The target was a copper chaperone from Flavobacteriaceae, or possibly one domain of it.

Target sequence: MRTTFEFQPKKSGINERALLDKLHNLPNIWNTTLDMDNASISFEYLTTSDLEVVRRELHELGCSVINDTGRFDIPENHP

Starting antibody Fv, numbered sequentially along each chain: VH: QVQLQQPGAEVVKPGASVRLSCKASGYNVLYYDMNWVKQRPGQGLEWIGNIAFYSGKTNHNEKFKSKATLTADTSSSTAYMQLSSLTSDDSAVYYCARISPTPSYFLYWGQGTTLTVSS VL: DVQMTQSPASLSVSVGETVTITCRASENIINELAWYQQKQGKSPQLLVYAASNLAAGVPSRFSGSGSGTQYSLKINSLQSEDFGSYYCQHYYRRVKTFGSGTKLEIK

Folding the sequences together gives this model.
């Protein structure tokens, strides 16, 4: 499963190396791509709990996830 | 423009090892894993595995885990696949491939290296 | 791992005919499916992604459909350049698998 998180950096901005370090240290995500122009990341994940791990790690870097454009396993998205 | 460059052919003897290469250009290799795909004549396509340039982290199809060793050199933008203990079953075309930015389908493919394992 | 069952293995058809190729996944892959065309001696090229979206530059005579575990590629009014091999592939799980392929030949 793959999703895209759009995020809003806090005032100090975001170092793309810090993003890469965080994402590549997570054991249950892979095929991570960055789009810094649109402040987004795309990645494949193992379970829905891994999405919350990614969200927390981004928040610790000062990146607030404002949109999850690719996720289809949210209960409201599965009628 | 994204390009993946592979040697056209390799000929090796049974029992030897070979290292196949895939040189990437036209994008930042730190943002994408490199994937490897095998195609025997008449057998179709089989995903072997991938490697992240940034971390060296790999994933394998279990069928190839002991056969294929994946490495990457970020400074040369080149991914490598070493195939060990070669047999005639290893004779195939080997492609490298990269995913699209968002969906994980393979958008860019190398031209493939034809490996012939021959005594 | 997700297994992909593709059929038929081969077709012998004439220009102007319509063909359908099918792919069944061993579990729900939520439309995370691609179709590739491979011409003799060439690398695979993307035709369809997300089950139904045409890749850039692909003629509208190609269409993908399906959901869950059942997917199809349809080619209307075959042209001479459409002969070759076709593969489905899921990108739903970490381990990617392809269908066994369909060889499309001139009758």
């Amino acid at each position: 499963m793959r999703t895209t998180f759009e995020f809003q950096p806090k005032k100090s901005g975001i170092n793309e190396r810090a993003l890469l370090d965080k994402l590549h240290n997570l054991p249950n995500i892979w095929n991570t791509t960055l789009d810094m122009d649109n402040a987004s990341i795309s990645f494949e994940y193992l379970t829905t709990s891994d999405l919350e791990v990614v969200r927390r790690e981004l928040h610790e870097l000062g990146c607030s996830v404002i949109n999850d454009t690719g996720r289809f396993d949210i209960p409201e998205n599965h009628p | 423009q994204v390009q993946l460059q592979q040697p056209g052919a390799e000929v090796v003897k049974p029992g030897a090892s070979v290292r196949l290469s895939c040189k990437a250009s036209g994008y930042n290799v730190l943002y994408y894993d490199m994937n490897w795909v095998k195609q025997r004549p008449g057998q179709g396509l089989e995903w072997i595995g991938n490697i992240a340039f940034y971390s060296g982290k790999t994933n394998h199809n279990e069928k190839f885990k002991s056969k294929a060793t994946l490495t990457a050199d970020t400074s040369s933008s080149t991914a490598y696949m070493q195939l060990s203990s070669l047999t005639s079953d290893d004779s195939a075309v080997y492609y490298c491939a990269r995913i699209s930015p968002t969906p994980s389908y393979f958008l860019y493919w190398g031209q493939g290296t034809t490996l012939t394992v021959s005594s | 791992d997700v297994q992909m069952t593709q059929s038929p293995a081969s077709l012998s058809v004439s220009v102007g005919e319509t063909v359908t190729i099918t792919c069944r996944a061993s579990e729900n892959i939520i439309n995370e499916l691609a179709w590739y065309q491979q011409k003799q001696g060439k690398s695979p090229q993307l035709l369809v992604y997300a089950a139904s979206n045409l890749a850039a530059g692909v003629p509208s005579r190609f269409s993908g459909s399906g959901s869950g575990t059942q997917y199809s590629l349809k080619i209307n009014s075959l042209q001479s350049e459409d002969f070759g091999s076709y593969y489905c592939q899921h990108y739903y799980r970490r381990v990617k698998t392809f269908g066994s392929g369909t060889k499309l030949e001139i009758k």

All structures and effects on binding were computed with a predictive model, and none was measured.

## Mutant 1: VH 99 and VL 32

VH I99L/VL E32V was a poorer predicted binder than the starting design, which remained the running best. In CDR-H3, Leu99 lay against target Asn31 as isoleucine had. In CDR-L1, Val32 met target Phe72, whereas glutamate had grazed Met1 and Arg2. VH Pro101 lost its backbone hydrogen bond to target Thr33, which may have outweighed new contacts elsewhere. Neither substitution could be blamed individually.

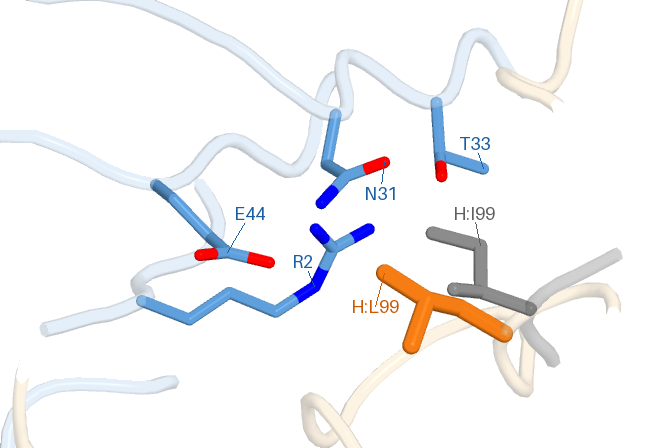
VH I99L near target Asn31 and Thr33, with the old side chain gray, the new one orange and target residues blue. Dashes in these pictures mark polar contacts in a single prediction; the description keeps to bonds found in a majority of the models.

## Mutant 2: VL 93

VL R93P caused a large predicted loss and was discarded. Arg93 in CDR-L3 had only brushed target Trp30, Glu44 and Leu46, yet the mutant could not be placed reliably on the target. Proline restricts the backbone and may have distorted a loop whose Tyr92, Arg94 and Lys96 all made contacts.

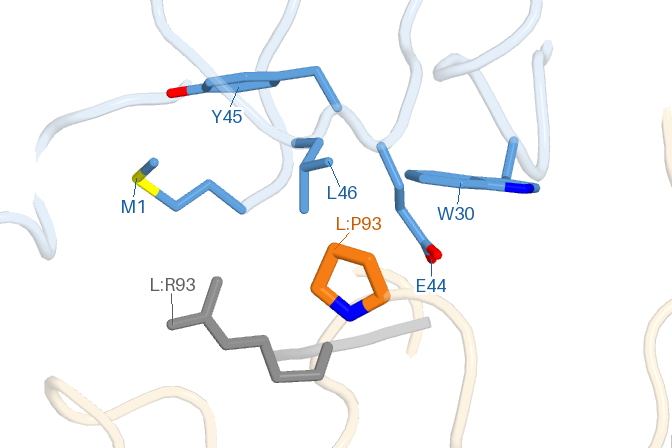
VL R93P with target Trp30, Glu44 and Leu46.

## Mutant 3: VH 103

VH P103E was predicted to be beneficial and became the running best. Both proline and glutamate made only marginal contact with target Arg2, so the contacts did not explain the gain. Removing proline may have let CDR-H3 settle more comfortably.

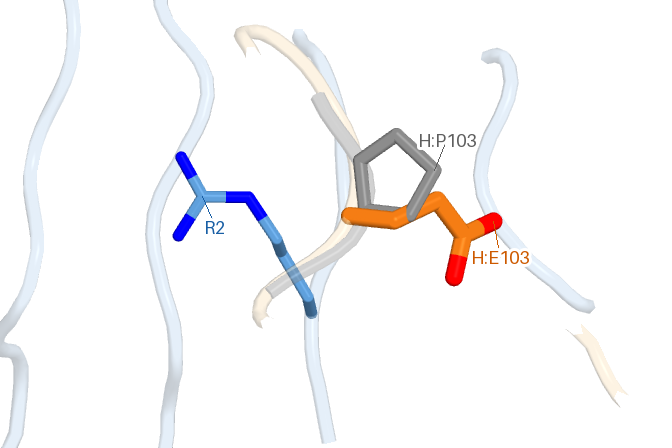
VH P103E beside target Arg2.

## Mutant 4: VH 102 and 107

With VH T102R/L107A the modelled interface improved, and both CDR-H3 substitutions were carried forward. Arg102 kept threonine's backbone hydrogen bond to target Arg2, while its longer, positive side chain lay along Thr4 and formed a salt bridge with Glu6. Position 107 had no lasting contact before or after. Arginine was thus the likelier contributor, although it was not tested alone.

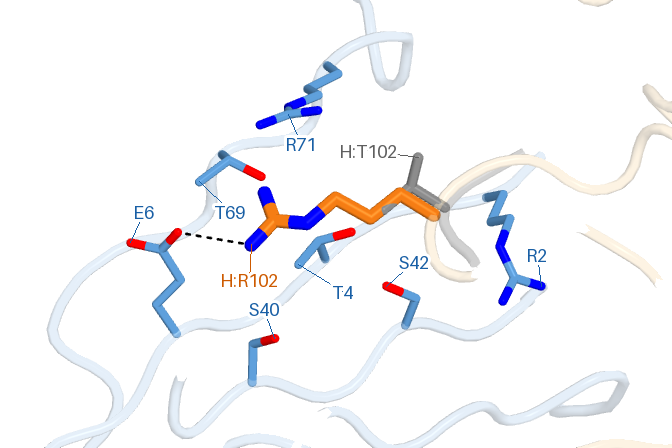
VH T102R with target Arg2, Thr4 and Glu6.

## Mutant 5: VL 53

VL N53Q was predicted to be neutral and was not kept. The longer amide in CDR-L2 reached target Phe72, where asparagine had made no persistent contact. CDR-H3 also picked up interactions with target Asp73 and Glu76, but these additions brought no net benefit.

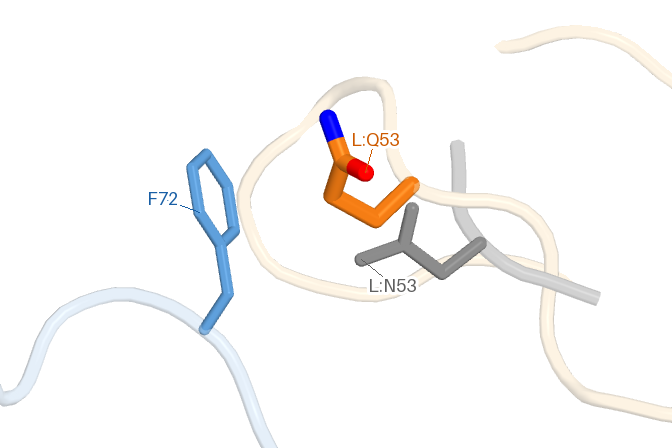
VL N53Q beside target Phe72.

## Mutant 6: VH 30 and VL 28

VH L30R/VL N28F left predicted binding essentially unchanged, and the running best stood. In CDR-H1, Arg30 exchanged leucine's glancing contacts with target Leu20 and His24 for a salt bridge to Glu16. VL position 28 stayed clear of the target. An exposed salt bridge may barely repay the cost of shedding water.

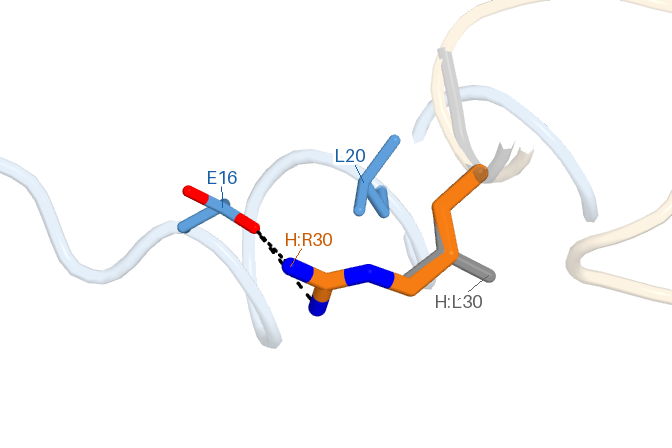
VH L30R with target Glu16 and Leu20.

## Mutant 7: VH 103

VH E103I gave a predicted gain and became the running best. Glutamate had skimmed target Arg2, whereas isoleucine rested against Asp73. Further contacts formed along the target's C-terminal loop: VH Pro101 with Glu76, VL Glu32 with Arg71, and VL Tyr49 with Pro75. An uncharged side chain plausibly suited this acidic stretch better than another carboxylate.

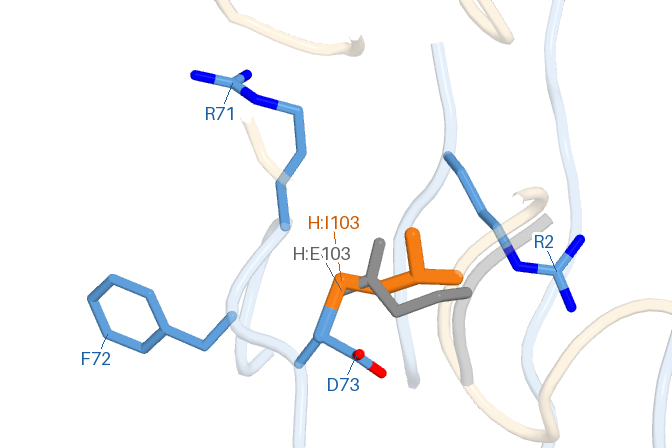
VH E103I with target Arg2, Arg71 and Asp73.

## Mutant 8: VH 57

The modelled interface was about as good with VH K57R, which was not adopted. Lys57 in CDR-H2 had hydrogen-bonded to the backbone of target His24, and arginine bonded instead to that of Leu26, Pro27 and Ile29. Either long, basic side chain apparently served the carbonyls around this helix end.

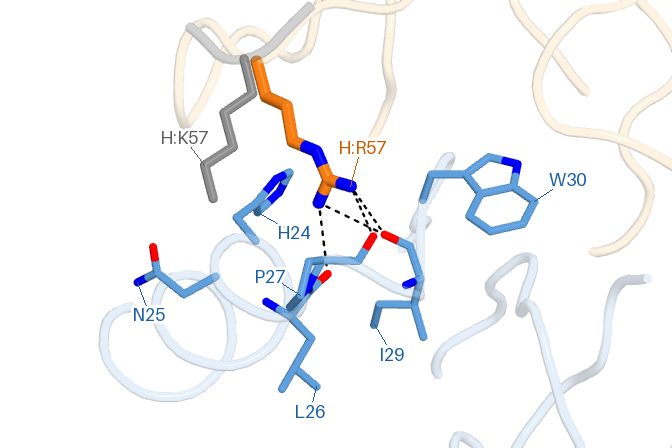
VH K57R with target His24, Leu26, Pro27 and Ile29.

## Mutant 9: VH 55 and 105

VH S55T/Y105F was a much poorer predicted binder and was dropped. Thr55 in CDR-H2 sat against target His24 like serine, while Phe105 in CDR-H3 lost tyrosine's faint contact with Glu76. VH Pro101 and VL Tyr49 also parted from target Glu76 and Pro75, respectively. A loosened hold on the C-terminal loop may have contributed, but the contacts neither explained so large a loss nor singled out one substitution.

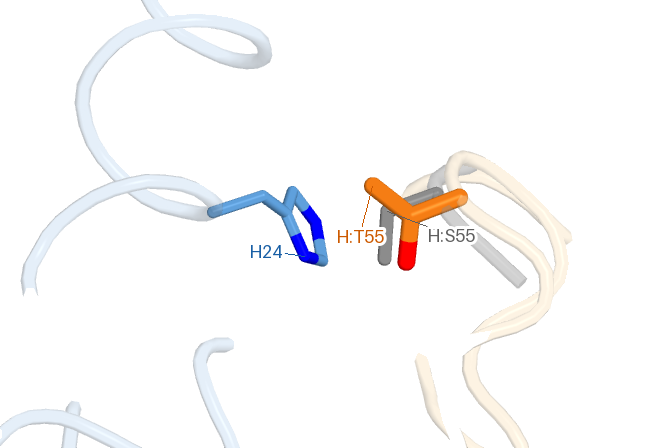
VH S55T beside target His24.

## Mutant 10: VH 31 and 57

The modelled interface deteriorated sharply with VH Y31L/K57H, so neither substitution was kept. Tyr31 in CDR-H1 had hydrogen-bonded to target Glu16 and nestled against Glu16, Leu34 and Met36. Leucine, shorter and without a hydroxyl, met only Leu20. His57 preserved the bond to the target His24 backbone, making the missing tyrosine the likelier cause.

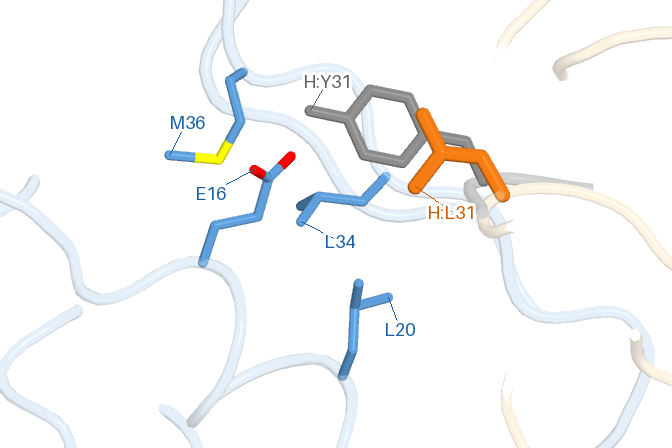
VH Y31L with target Glu16, Leu20, Leu34 and Met36.

## Mutant 11: VL 93

VL R93M made no appreciable predicted difference and was set aside. Like arginine, methionine only grazed target Trp30 and Glu44, and a few VL contacts with target Met1 and Arg71 lapsed. The charge therefore seemed dispensable, supporting a backbone explanation for the earlier proline result.

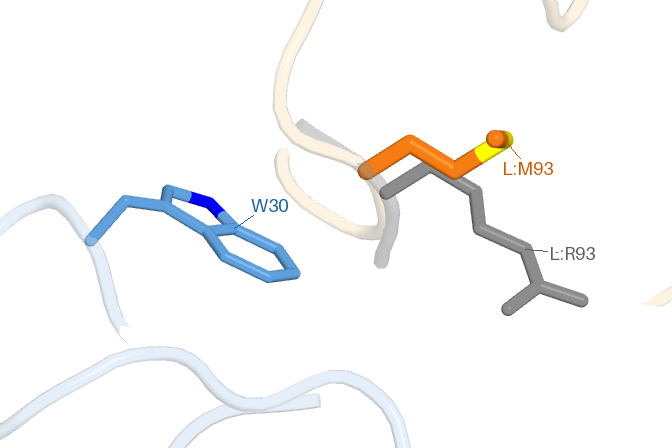
VL R93M beside target Trp30.

## Mutant 12: VH 108

For VH Y108F the prediction was neutral, leaving the running best in place. Removing the hydroxyl ended fleeting contacts between the base of CDR-H3 and target Glu76 and His78, which apparently contributed little.

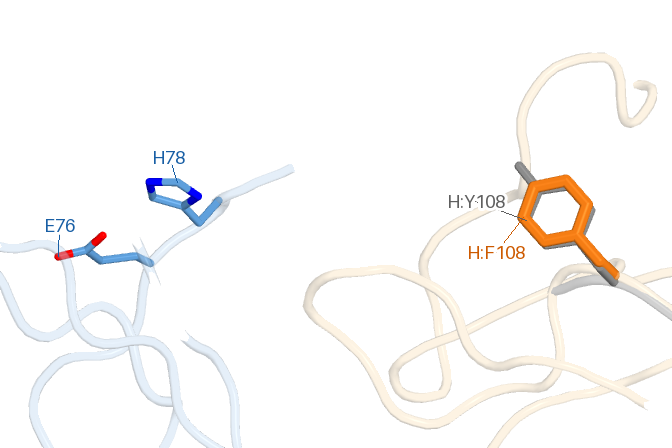
VH Y108F with target Glu76 and His78.

## Mutant 13: VH 31

VH Y31K was predicted to be strongly deleterious and was rejected. Lysine formed a salt bridge with target Glu16 but gave up the ring's contacts with Leu34 and Met36, and VH Ile99 lost touch with target Thr33. This single substitution suggested that charge pairing could not replace an aromatic ring covering that hydrophobic patch.

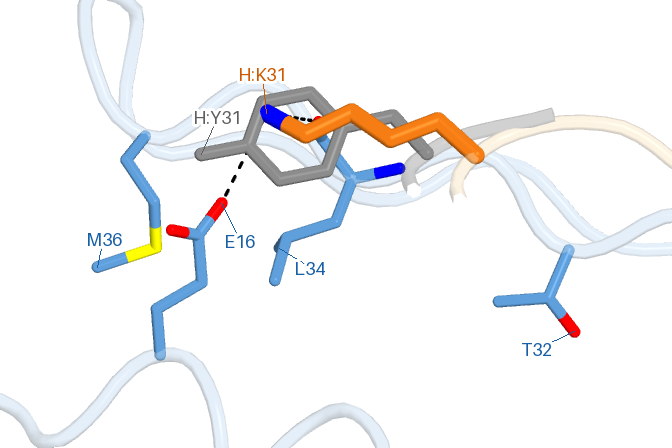
VH Y31K with target Glu16, Leu34 and Met36.

## Mutant 14: VH 103

VH I103V was about level with the running best in predicted binding, so isoleucine stayed. The shorter valine no longer reached target Asp73 and only brushed Arg2. Isoleucine's advantage over glutamate therefore probably came from its uncharged, branched character more than from that particular contact.

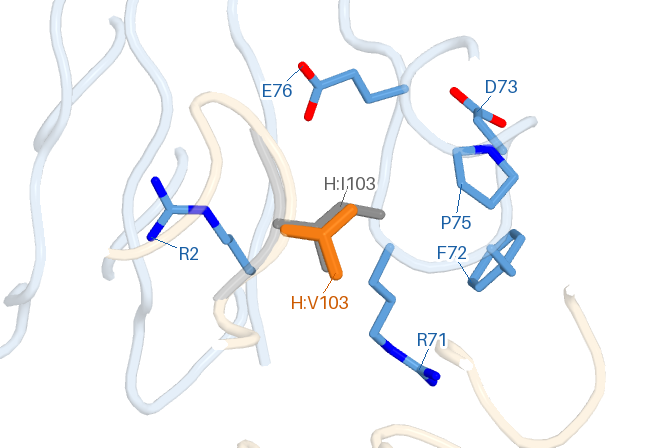
VH I103V with target Arg2 and Asp73.

## Mutant 15: VH 101

VH P101F was a better predicted binder and took over as the running best. Proline had made backbone hydrogen bonds to target Arg2 and Thr33 and touched Glu76. Phenylalanine kept those bonds, added one to Ser42, and lay against Thr4, Thr33, Leu34, Asp35, Ser40, Ile41, Ser42 and His78. The ring probably filled a stretch of sheet surface that proline was too small to cover. VH Tyr31 also gained a backbone hydrogen bond with target Leu34, although VL contacts with Arg71 were lost.

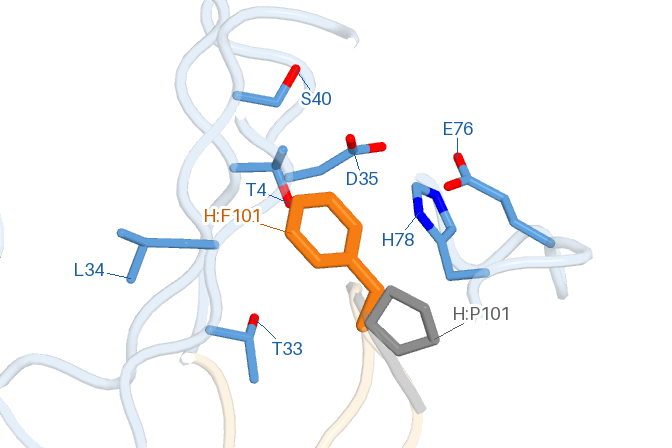
VH P101F with target Thr4, Thr33, Leu34, Asp35, Ser40 and His78.

## Mutant 16: VH 27 and 31

VH Y27V/Y31G produced a predicted loss and was not retained. Val27 lost tyrosine's contact with target Pro79. Gly31 kept the backbone bond to target Leu34 but had no side chain to engage Glu16, Leu34 or Met36. VH Asn28 and Leu30 took up contacts with target Glu16, perhaps compensating in part. The result fitted a preference for Tyr31, though the two substitutions were not separated.

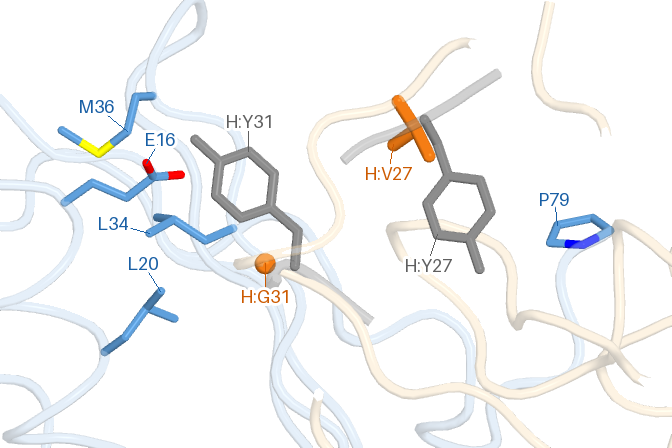
VH Y27V/Y31G with target Glu16, Leu34, Met36 and Pro79.

## Mutant 17: VH 33

VH D33Q had little predicted effect and was not carried forward. Aspartate in CDR-H1 had been at the fringe of target His24 and Asn31, while glutamine leaned on Asn31 and hydrogen-bonded to the Thr32 backbone. Meanwhile VL Tyr49 lost its hold on target Asp73, possibly offsetting the new contacts.

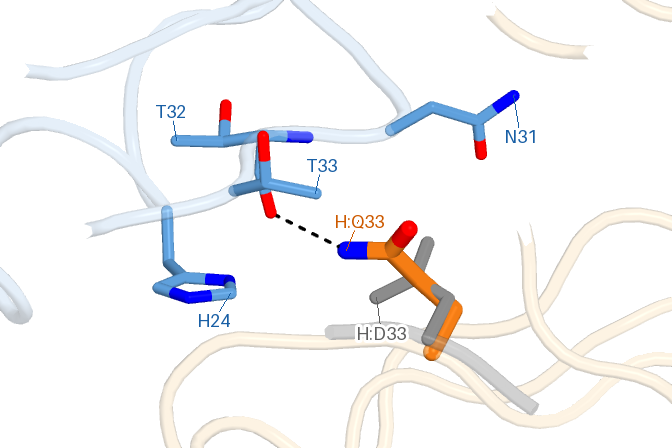
VH D33Q with target His24, Asn31 and Thr32.

## Final design

Mutant 15 was the overall best, a far better predicted binder than the start, with a confidently modelled interface. It carried VH P101F/T102R/P103I/L107A, all in CDR-H3.

Final sequence: VH: QVQLQQPGAEVVKPGASVRLSCKASGYNVLYYDMNWVKQRPGQGLEWIGNIAFYSGKTNHNEKFKSKATLTADTSSSTAYMQLSSLTSDDSAVYYCARISFRISYFAYWGQGTTLTVSS VL: DVQMTQSPASLSVSVGETVTITCRASENIINELAWYQQKQGKSPQLLVYAASNLAAGVPSRFSGSGSGTQYSLKINSLQSEDFGSYYCQHYYRRVKTFGSGTKLEIK

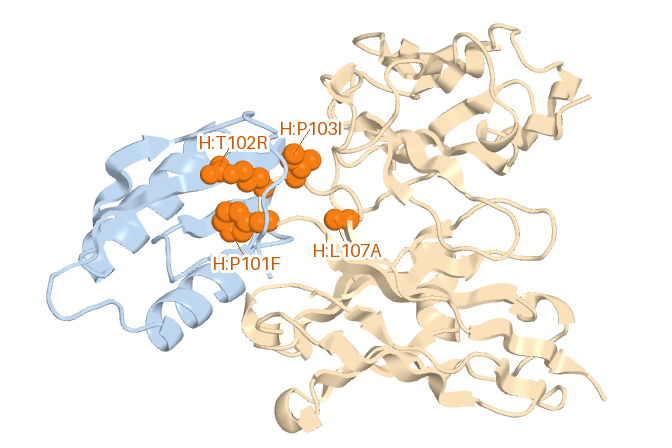
The final complex, with the target pale blue, the binder pale orange and side chains that differ from the start as orange spheres.

## What the target wants

The predictions favored two aromatic anchors: phenylalanine at VH 101 on the target's sheet around Thr33 and Ser42, and tyrosine at VH 31, covering target Leu34 and Met36 while hydrogen-bonding to Glu16. They also favored a branched hydrophobic residue at VH 103 and, less certainly, arginine at VH 102 opposite target Glu6. Lysine and arginine served equally at VH 57.

Other contacts supported the model but were not varied: VH Tyr54 on the target helix at Leu20, Asp21 and His24, VH Ser104 and VL Lys96 at target Glu44, VL Arg94 at target Trp30, and VL Tyr92 at target Met1.

The predictions disfavored proline at VL 93, every tested replacement of VH Tyr31, and the pairs VH S55T/Y105F and VH I99L/VL E32V. Extra contacts at the rim, including a salt bridge, generally brought no predicted gain.